The target is acetyl-CoA acetyltransferase from Paenibacillus.

Target sequence: MSLSPYSSGMPAQPVLYQAEPHVAQTLHNIRDRVSQICKKYRNQSVRVQMLDGSVYEGVLTHCEKGMLYISVTYPPSHHRQSRGLYYSNAILPLVLYELLVITLLYT

Starting minibinder sequence: NDELSPEERELMELLVELYRTYFGEFYADKSDDEVREAARFLVLRFRERGPAYLRRMRERLRAIL

Computed backbone of the complex, before any changes:
């Protein structure tokens, strides 16, 4: 058998890190719970607090691929107070695993 | 208007791509200028969080697009 460091005596794919099983279970539970919240409270106003202390308020749209999306409003021009104005919307992507609190603002 | 740095412009373009690819219904009746204005608004808000936040958001968006 002709051997090289990658094919003889050494693992072909050594594990460099492996999360403990209860950590993995907790992360799966968080993803599932946030996904259920997104489905149940879609299109409702929420306040979201992130790990870095930032707080956002907006309308919950959905969750996908590890992201929570909320629609936030803003005035669309340099003139911040236009008479008869509707606001525009921007979709704010938030990383799902950086969420601390999602608060329903009202129904 | 505030001028965007090259990194900020890239983030704005990633947000535009996100909007057109995954949020077409929200922006179906919006012009390209309106979509870019929404993305620009977020970039300017992210600027207030600092350059590290801008880099992280750019990396996250690249990973999902």
């Amino acid at each position: 058998m002709s051997l090289s460091p990658y094919s003889s005596g050494m693992p072909a794919q050594p594990v460099l890190y492996q999360a403990e099983p209860h950590v993995a279970q907790t992360l799966h539970n968080i993803r599932d719970r946030v996904s259920q919240i997104c489905k149940k409270y879609r299109n409702q106003s929420v306040r979201v607090q992130m790990l870095d202390g930032s707080v956002y308020e907006g309308v919950l749209t959905h969750c996908e691929k590890g992201m929570l999306y909320i629609s936030v409003t803003y005035p669309p021009s340099h003139h911040r107070q236009s008479r008869g104005l509707y606001y525009s919307n921007a979709i704010l992507p938030l990383v799902l695993y950086e969420l601390l609190v999602i608060t329903l603002l009202y129904t | 208007n505030d001028e965007l740095s090259p990194e900020e412009r890239e983030l704005m373009e990633l947000l535009v791509e996100l909007y057109r690819t995954y949020f077409g219904e929200f922006y179906a009746d919006k012009s390209d200028d309106e979509v870019r204005e929404a993305a620009r608004f977020l970039v300017l808000r992210f600027r207030e969080r600092g350059p590290a936040y801008l880099r992280r958001m750019r990396e996250r968006l690249r990973a999902i697009l």

All structures and binding outcomes described here are computed, not measured.

## Candidate 1: position 38

Swapping Ala38 to Glu, in the binder's second helix, decreases predicted affinity. The alanine rests against target Tyr74 and Ala90, with its backbone hydrogen-bonded to Tyr74. With glutamate the model cannot place the binder reliably, so I can only infer that the side chain is too long for this spot. The starting design remains the template.

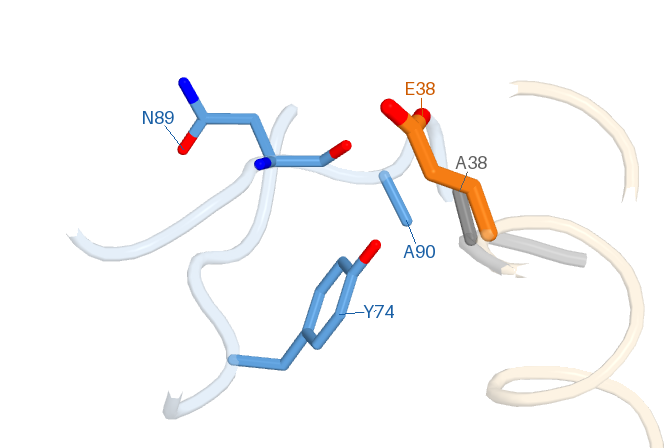
Ala38 to Glu near target Tyr74, Asn89 and Ala90, with the old side chain gray, the new one orange and target residues blue. Here and below, any dashes link polar atoms that lie close in one sampled model; the description keeps to bonds found in a majority of the models.

## Candidate 2: position 41

Phe41 to Tyr, in the same helix, leaves computed binding about level. Either ring lies against target Tyr74, and the added hydroxyl finds no partner on the target. Binder Glu37 loses contact with target Pro76, at no evident cost.

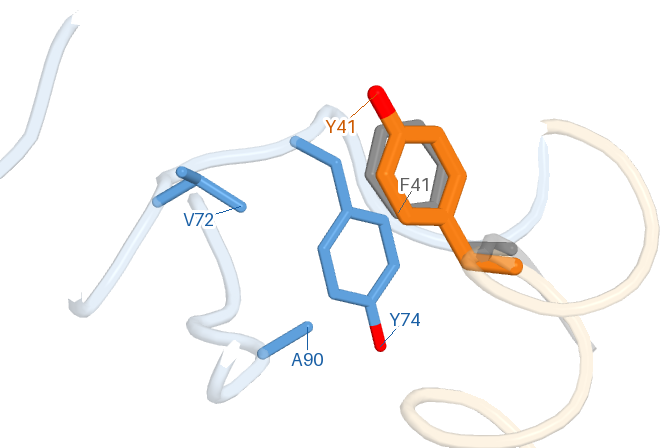
Phe41 to Tyr beside target Val72, Tyr74 and Ala90.

## Candidate 3: position 53

In the binder's third helix, Tyr53 to Phe is equivalent by the score. The tyrosine only grazes target Asp52 and Tyr56, and phenylalanine makes no lasting contact, so there was probably little to lose.

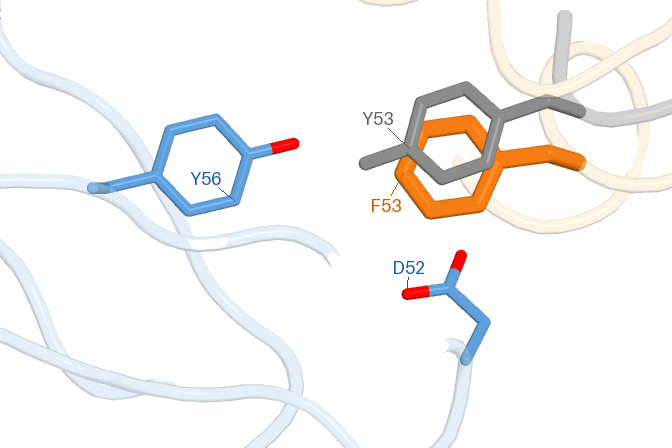
Tyr53 to Phe near target Asp52 and Tyr56.

## Candidate 4: position 26

Phe26 to Tyr, in the binder's first helix, is computed to be neutral. The ring stays on target Ile91 and now also touches target Thr61, but that extra contact does not earn it a place in the template.

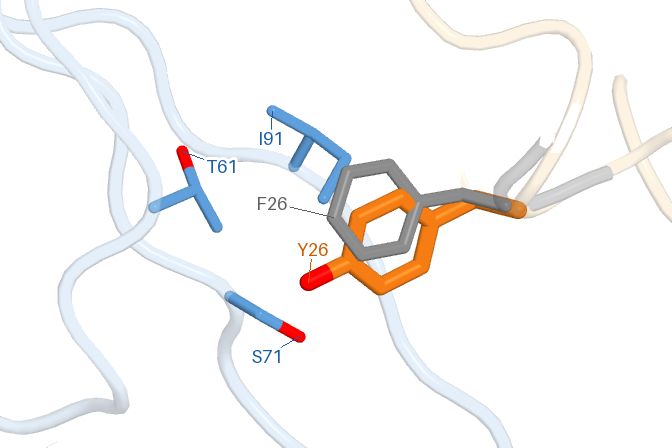
Phe26 to Tyr with target Thr61, Ser71 and Ile91.

## Candidate 5: position 45

Predicted affinity holds steady with Arg45 to Ser. From the binder's second helix, arginine lies against target Tyr56, whereas the short serine has no stable partner on the target. That packing appears dispensable.

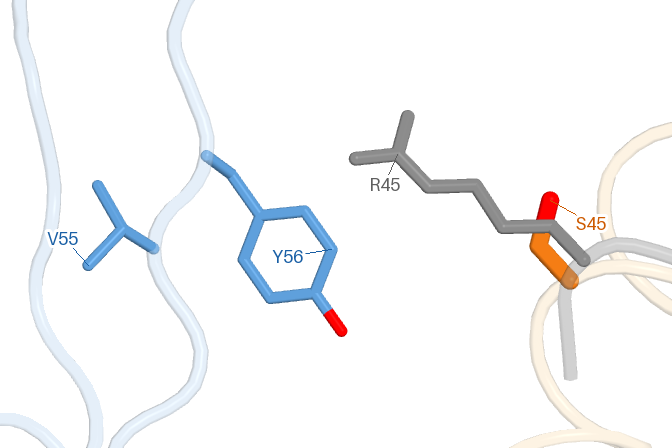
Arg45 to Ser near target Val55 and Tyr56.

## Candidate 6: position 26

With Phe26 to Arg, the binder is about as likely to bind, by the model. Arginine leans on target Ile91 as the ring does, presumably through the hydrocarbon part of its side chain. This contact seems not to require an aromatic residue.

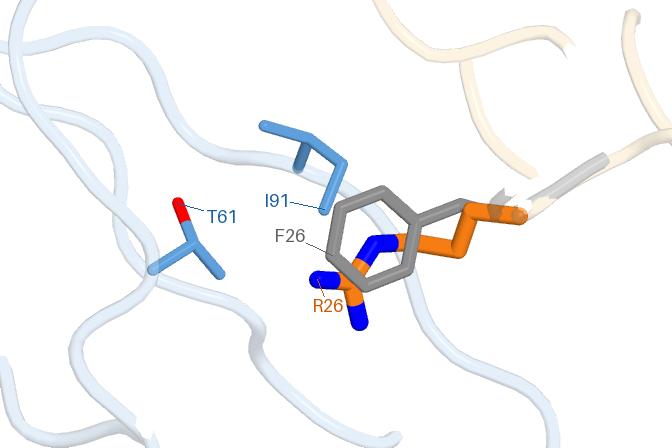
Phe26 to Arg beside target Thr61 and Ile91.

## Candidate 7: position 23

Phe23 to Leu, in the first helix, ties with the template by the score. Leucine keeps the ring's contacts with target Tyr69 and Ile91 but gives up His62. Binder Phe26 picks up that histidine, and binder Glu25 forms a salt bridge with target Arg42, which may offset the loss.

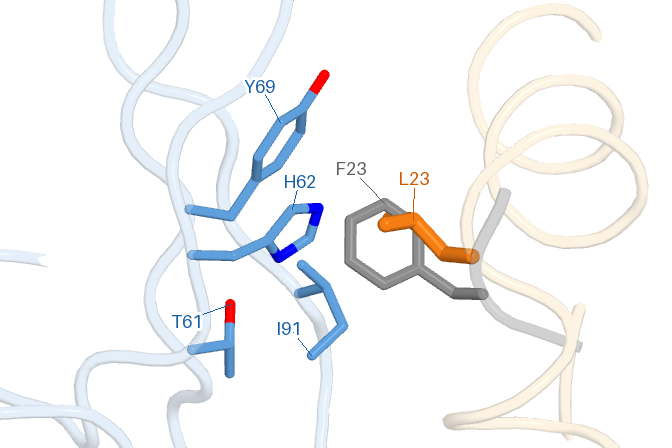
Phe23 to Leu among target Thr61, His62, Tyr69 and Ile91.

## Candidate 8: position 19

Tyr19 to Ile, also in the first helix, is computed to be unfavorable. The tyrosine both packs against target Ile91 and hydrogen-bonds to its backbone. Isoleucine has neither the reach nor a hydroxyl, and the model no longer settles on a bound arrangement. I read Tyr19 as an anchor, although this swap cannot separate the ring's contribution from the hydroxyl's. The tyrosine stays.

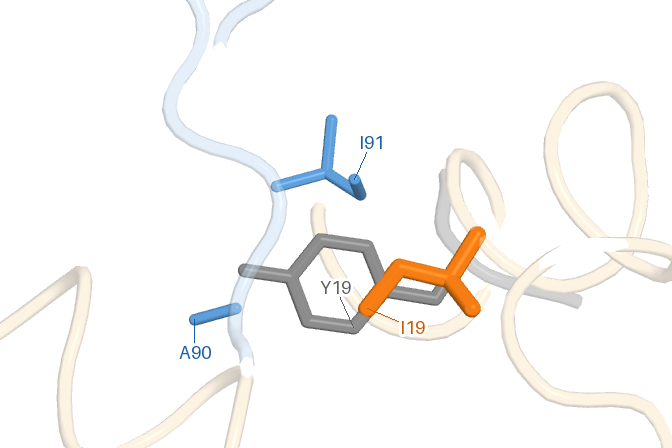
Tyr19 to Ile next to target Ala90 and Ile91.

## Candidate 9: position 15

Computed binding hardly moves with Leu15 to Ile, a turn earlier in that helix. Leucine touches target Pro93, while its differently branched isomer holds no consistent contact. The proline contact probably contributes little.

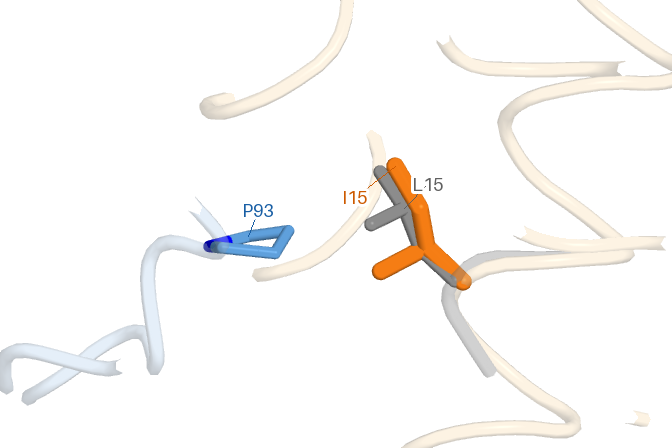
Leu15 to Ile near target Pro93.

## Candidate 10: position 38

Ala38 to Asp increases predicted affinity. Aspartate preserves alanine's backbone hydrogen bond to target Tyr74 and its packing against Tyr74 and Ala90. It adds hydrogen bonds to target Tyr74 and Ser88 and a salt bridge to target Arg80. Binder Lys30 also now hydrogen-bonds to target Ser88 and the Asn89 backbone, though it comes close to the like-charged Arg80.

Glutamate carries the same charge and was computed to be unfavorable, so reach is the likely difference: one methylene shorter, aspartate seems to set its carboxylate just where these partners can meet it. This candidate becomes the template.

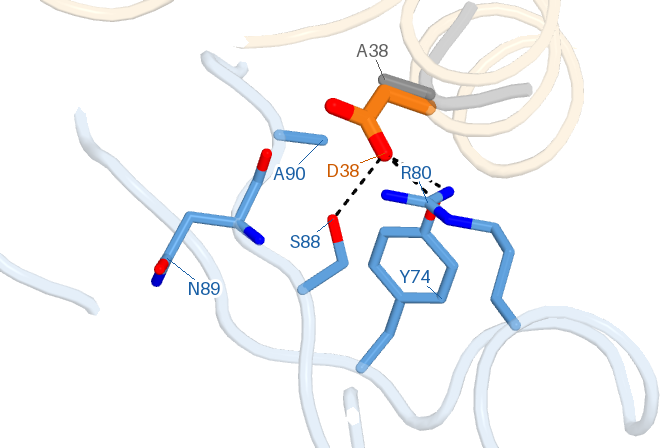
Ala38 to Asp among target Tyr74, Arg80, Ser88, Asn89 and Ala90.

## Candidate 11: position 45

On the new template, Arg45 to Glu is neither superior nor inferior by the score. As with serine, the contact with target Tyr56 disappears. Since even reversing the charge is tolerated, this position seems to matter little to the interface.

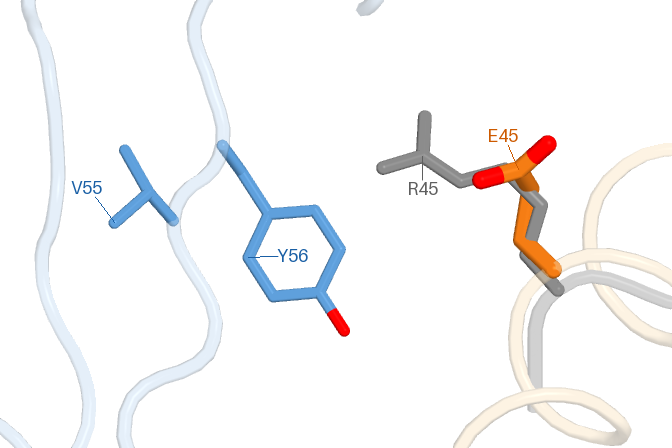
Arg45 to Glu near target Val55 and Tyr56.

## Candidate 12: position 42

Computed binding goes up sharply with Leu42 to Val, in the binder's second helix. Leucine contacts target Ala90 and Leu92, and valine keeps only Leu92. Elsewhere, binder Phe41 gains packing against target Val72, and binder Arg49 gains a salt bridge to target Glu98.

The smaller hydrophobic side chain may let the helix settle better against the target's strands, though the contacts alone do not explain so large a gain. Val42 joins Asp38 in the template.

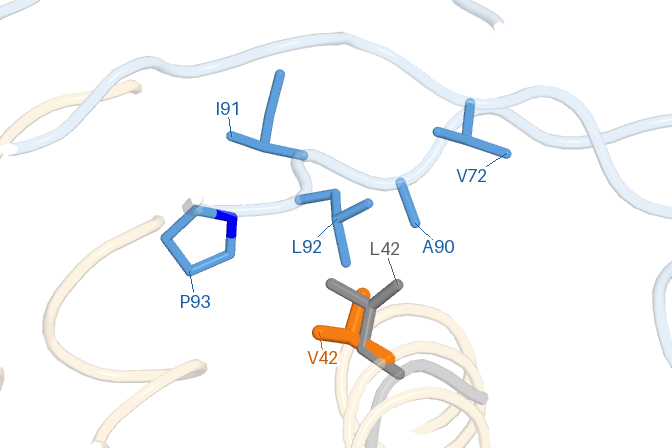
Leu42 to Val with target Val72, Ala90, Ile91, Leu92 and Pro93.

## Candidate 13: position 38

Asp38 to Phe makes the binder less likely to bind, by the model. The ring still packs against target Tyr74 and Ala90, but the position's hydrogen bonds and its salt bridge to target Arg80 are gone, as are the contacts of binder Lys30. New hydrogen bonds from binder Glu37 to target Tyr74, and from binder Tyr27 to the target's Asn89 backbone, apparently fail to compensate. The site seems to reward a compact polar network over hydrophobic bulk, and Asp38 stays.

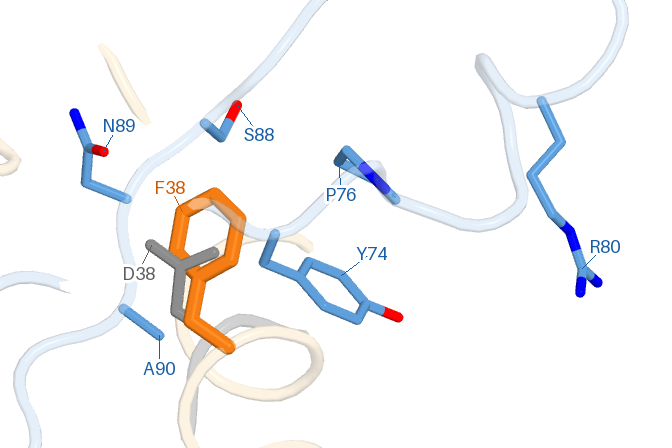
Asp38 to Phe among target Tyr74, Pro76, Arg80, Ser88, Asn89 and Ala90.

## Candidate 14: position 26

Tried on the current template, Phe26 to Tyr again leaves predicted affinity essentially unchanged. Here phenylalanine only brushes target Thr61, while tyrosine rests on target Ile91. Regaining that contact brings no benefit, which suggests that the position is peripheral.

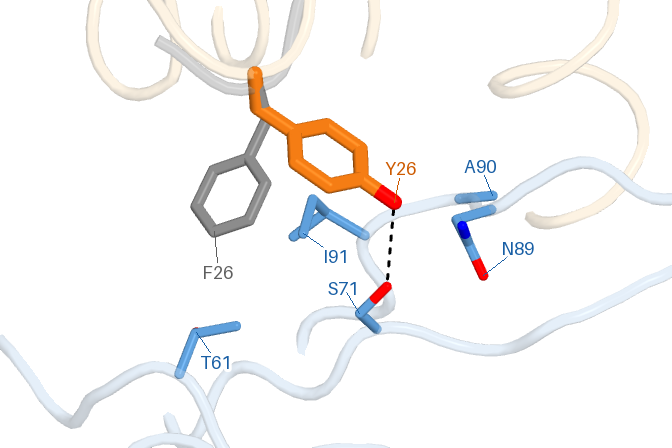
Phe26 to Tyr with target Thr61, Ser71, Asn89, Ala90 and Ile91.

## Candidate 15: position 41

Phe41 to Ser is computed to make no real difference. Serine still touches target Tyr74 but loses Val72. Binder neighbors may be filling in: Glu37 packs against target Tyr74, and Arg45 reaches target Val72 and hydrogen-bonds to the Thr73 backbone. The ring itself appears replaceable.

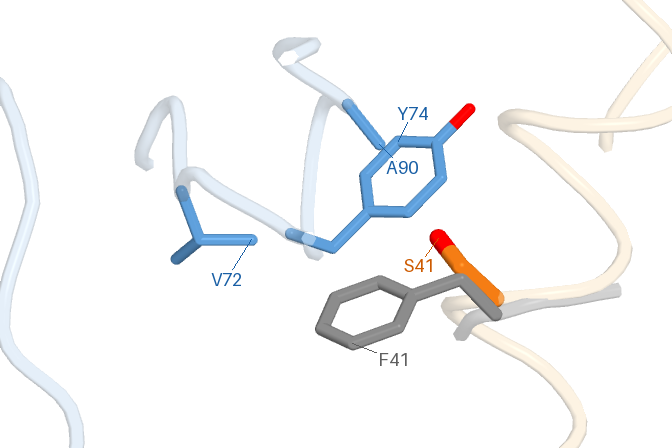
Phe41 to Ser beside target Val72, Tyr74 and Ala90.

## Candidate 16: position 49

With Arg49 to Tyr, late in the binder's second helix, computed binding goes down. Arginine forms salt bridges with target Asp52 and Glu98 and a hydrogen bond with target Tyr56. Tyrosine instead packs against target Ser54 and Tyr56 and hydrogen-bonds to the Val55 backbone. Binder Arg45 also bonds to that backbone, while binder Ile64 loses target Met67. A neutral ring is probably a poor substitute for a positive charge between two carboxylates, so the template keeps Arg49.

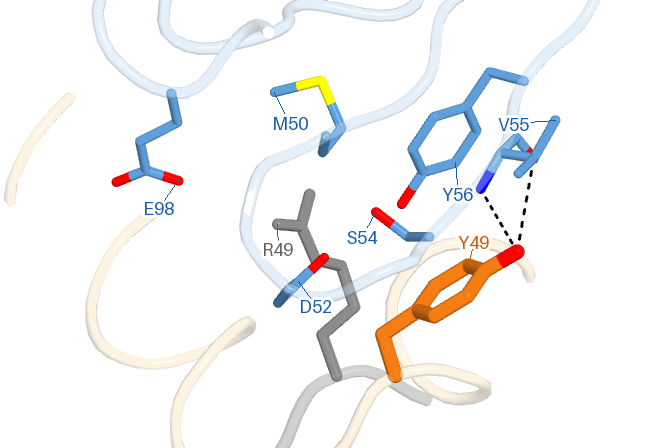
Arg49 to Tyr among target Met50, Asp52, Ser54, Val55, Tyr56 and Glu98.

## Candidate 17: position 30

Lys30 to Leu, in the loop between the binder's first two helices, is on a par with the template by the score. Leucine only skims target Arg80, giving up lysine's hydrogen bonds to target Ser88 and Asn89 but also removing the clash of positive charges. Those effects may cancel. Binder Glu34 adds a backbone hydrogen bond to target Arg80, and binder Phe41 touches target Ala90, without tipping the balance.

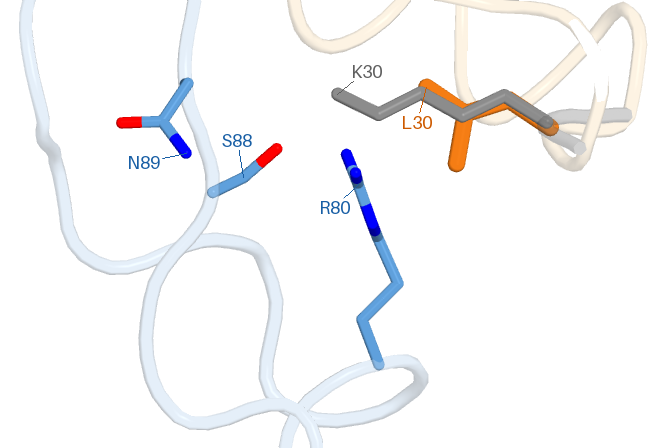
Lys30 to Leu near target Arg80, Ser88 and Asn89.

## The resulting design

The best design is candidate 12, carrying Ala38 to Asp and Leu42 to Val. It is far superior to the starting binder by the score, and its interface is modelled with confidence.

Final sequence: NDELSPEERELMELLVELYRTYFGEFYADKSDDEVREDARFVVLRFRERGPAYLRRMRERLRAIL

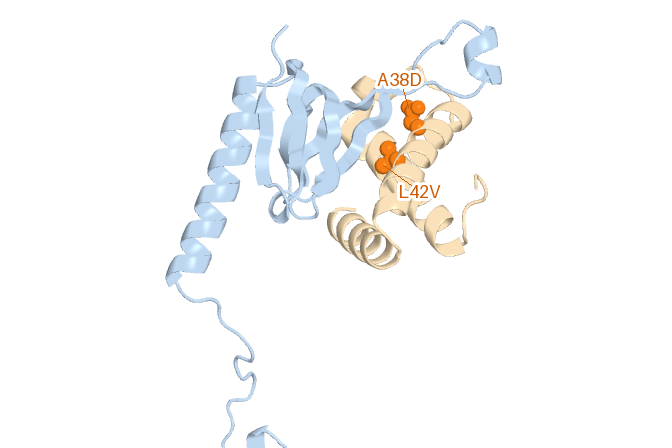
The whole final complex, with the target pale blue, the binder pale orange and the side chains that differ from the start as orange spheres.

## What this target wants

The predictions favor a hydrophobic center on the target's Ala90 to Pro93 strand, flanked by well-placed charges. At binder position 19 they favor tyrosine, which both covers target Ile91 and bonds to its backbone. At binder position 42 they strongly prefer valine to leucine against target Leu92, a swap tested only with Asp38 present. Binder Tyr27 and Phe46 also contact this strand but were never varied.

On one flank, the model favors a short acid at binder position 38, engaging target Tyr74, Arg80 and Ser88. On the other, it favors arginine at binder position 49, bridging target Asp52 and Glu98.

The swaps to avoid, by these predictions, are glutamate or phenylalanine at binder position 38, isoleucine at 19 and tyrosine at 49. Binder positions 15, 23, 26, 30, 41, 45 and 53 tolerate the single swaps tried, and contacts gained or lost there do little to predicted affinity.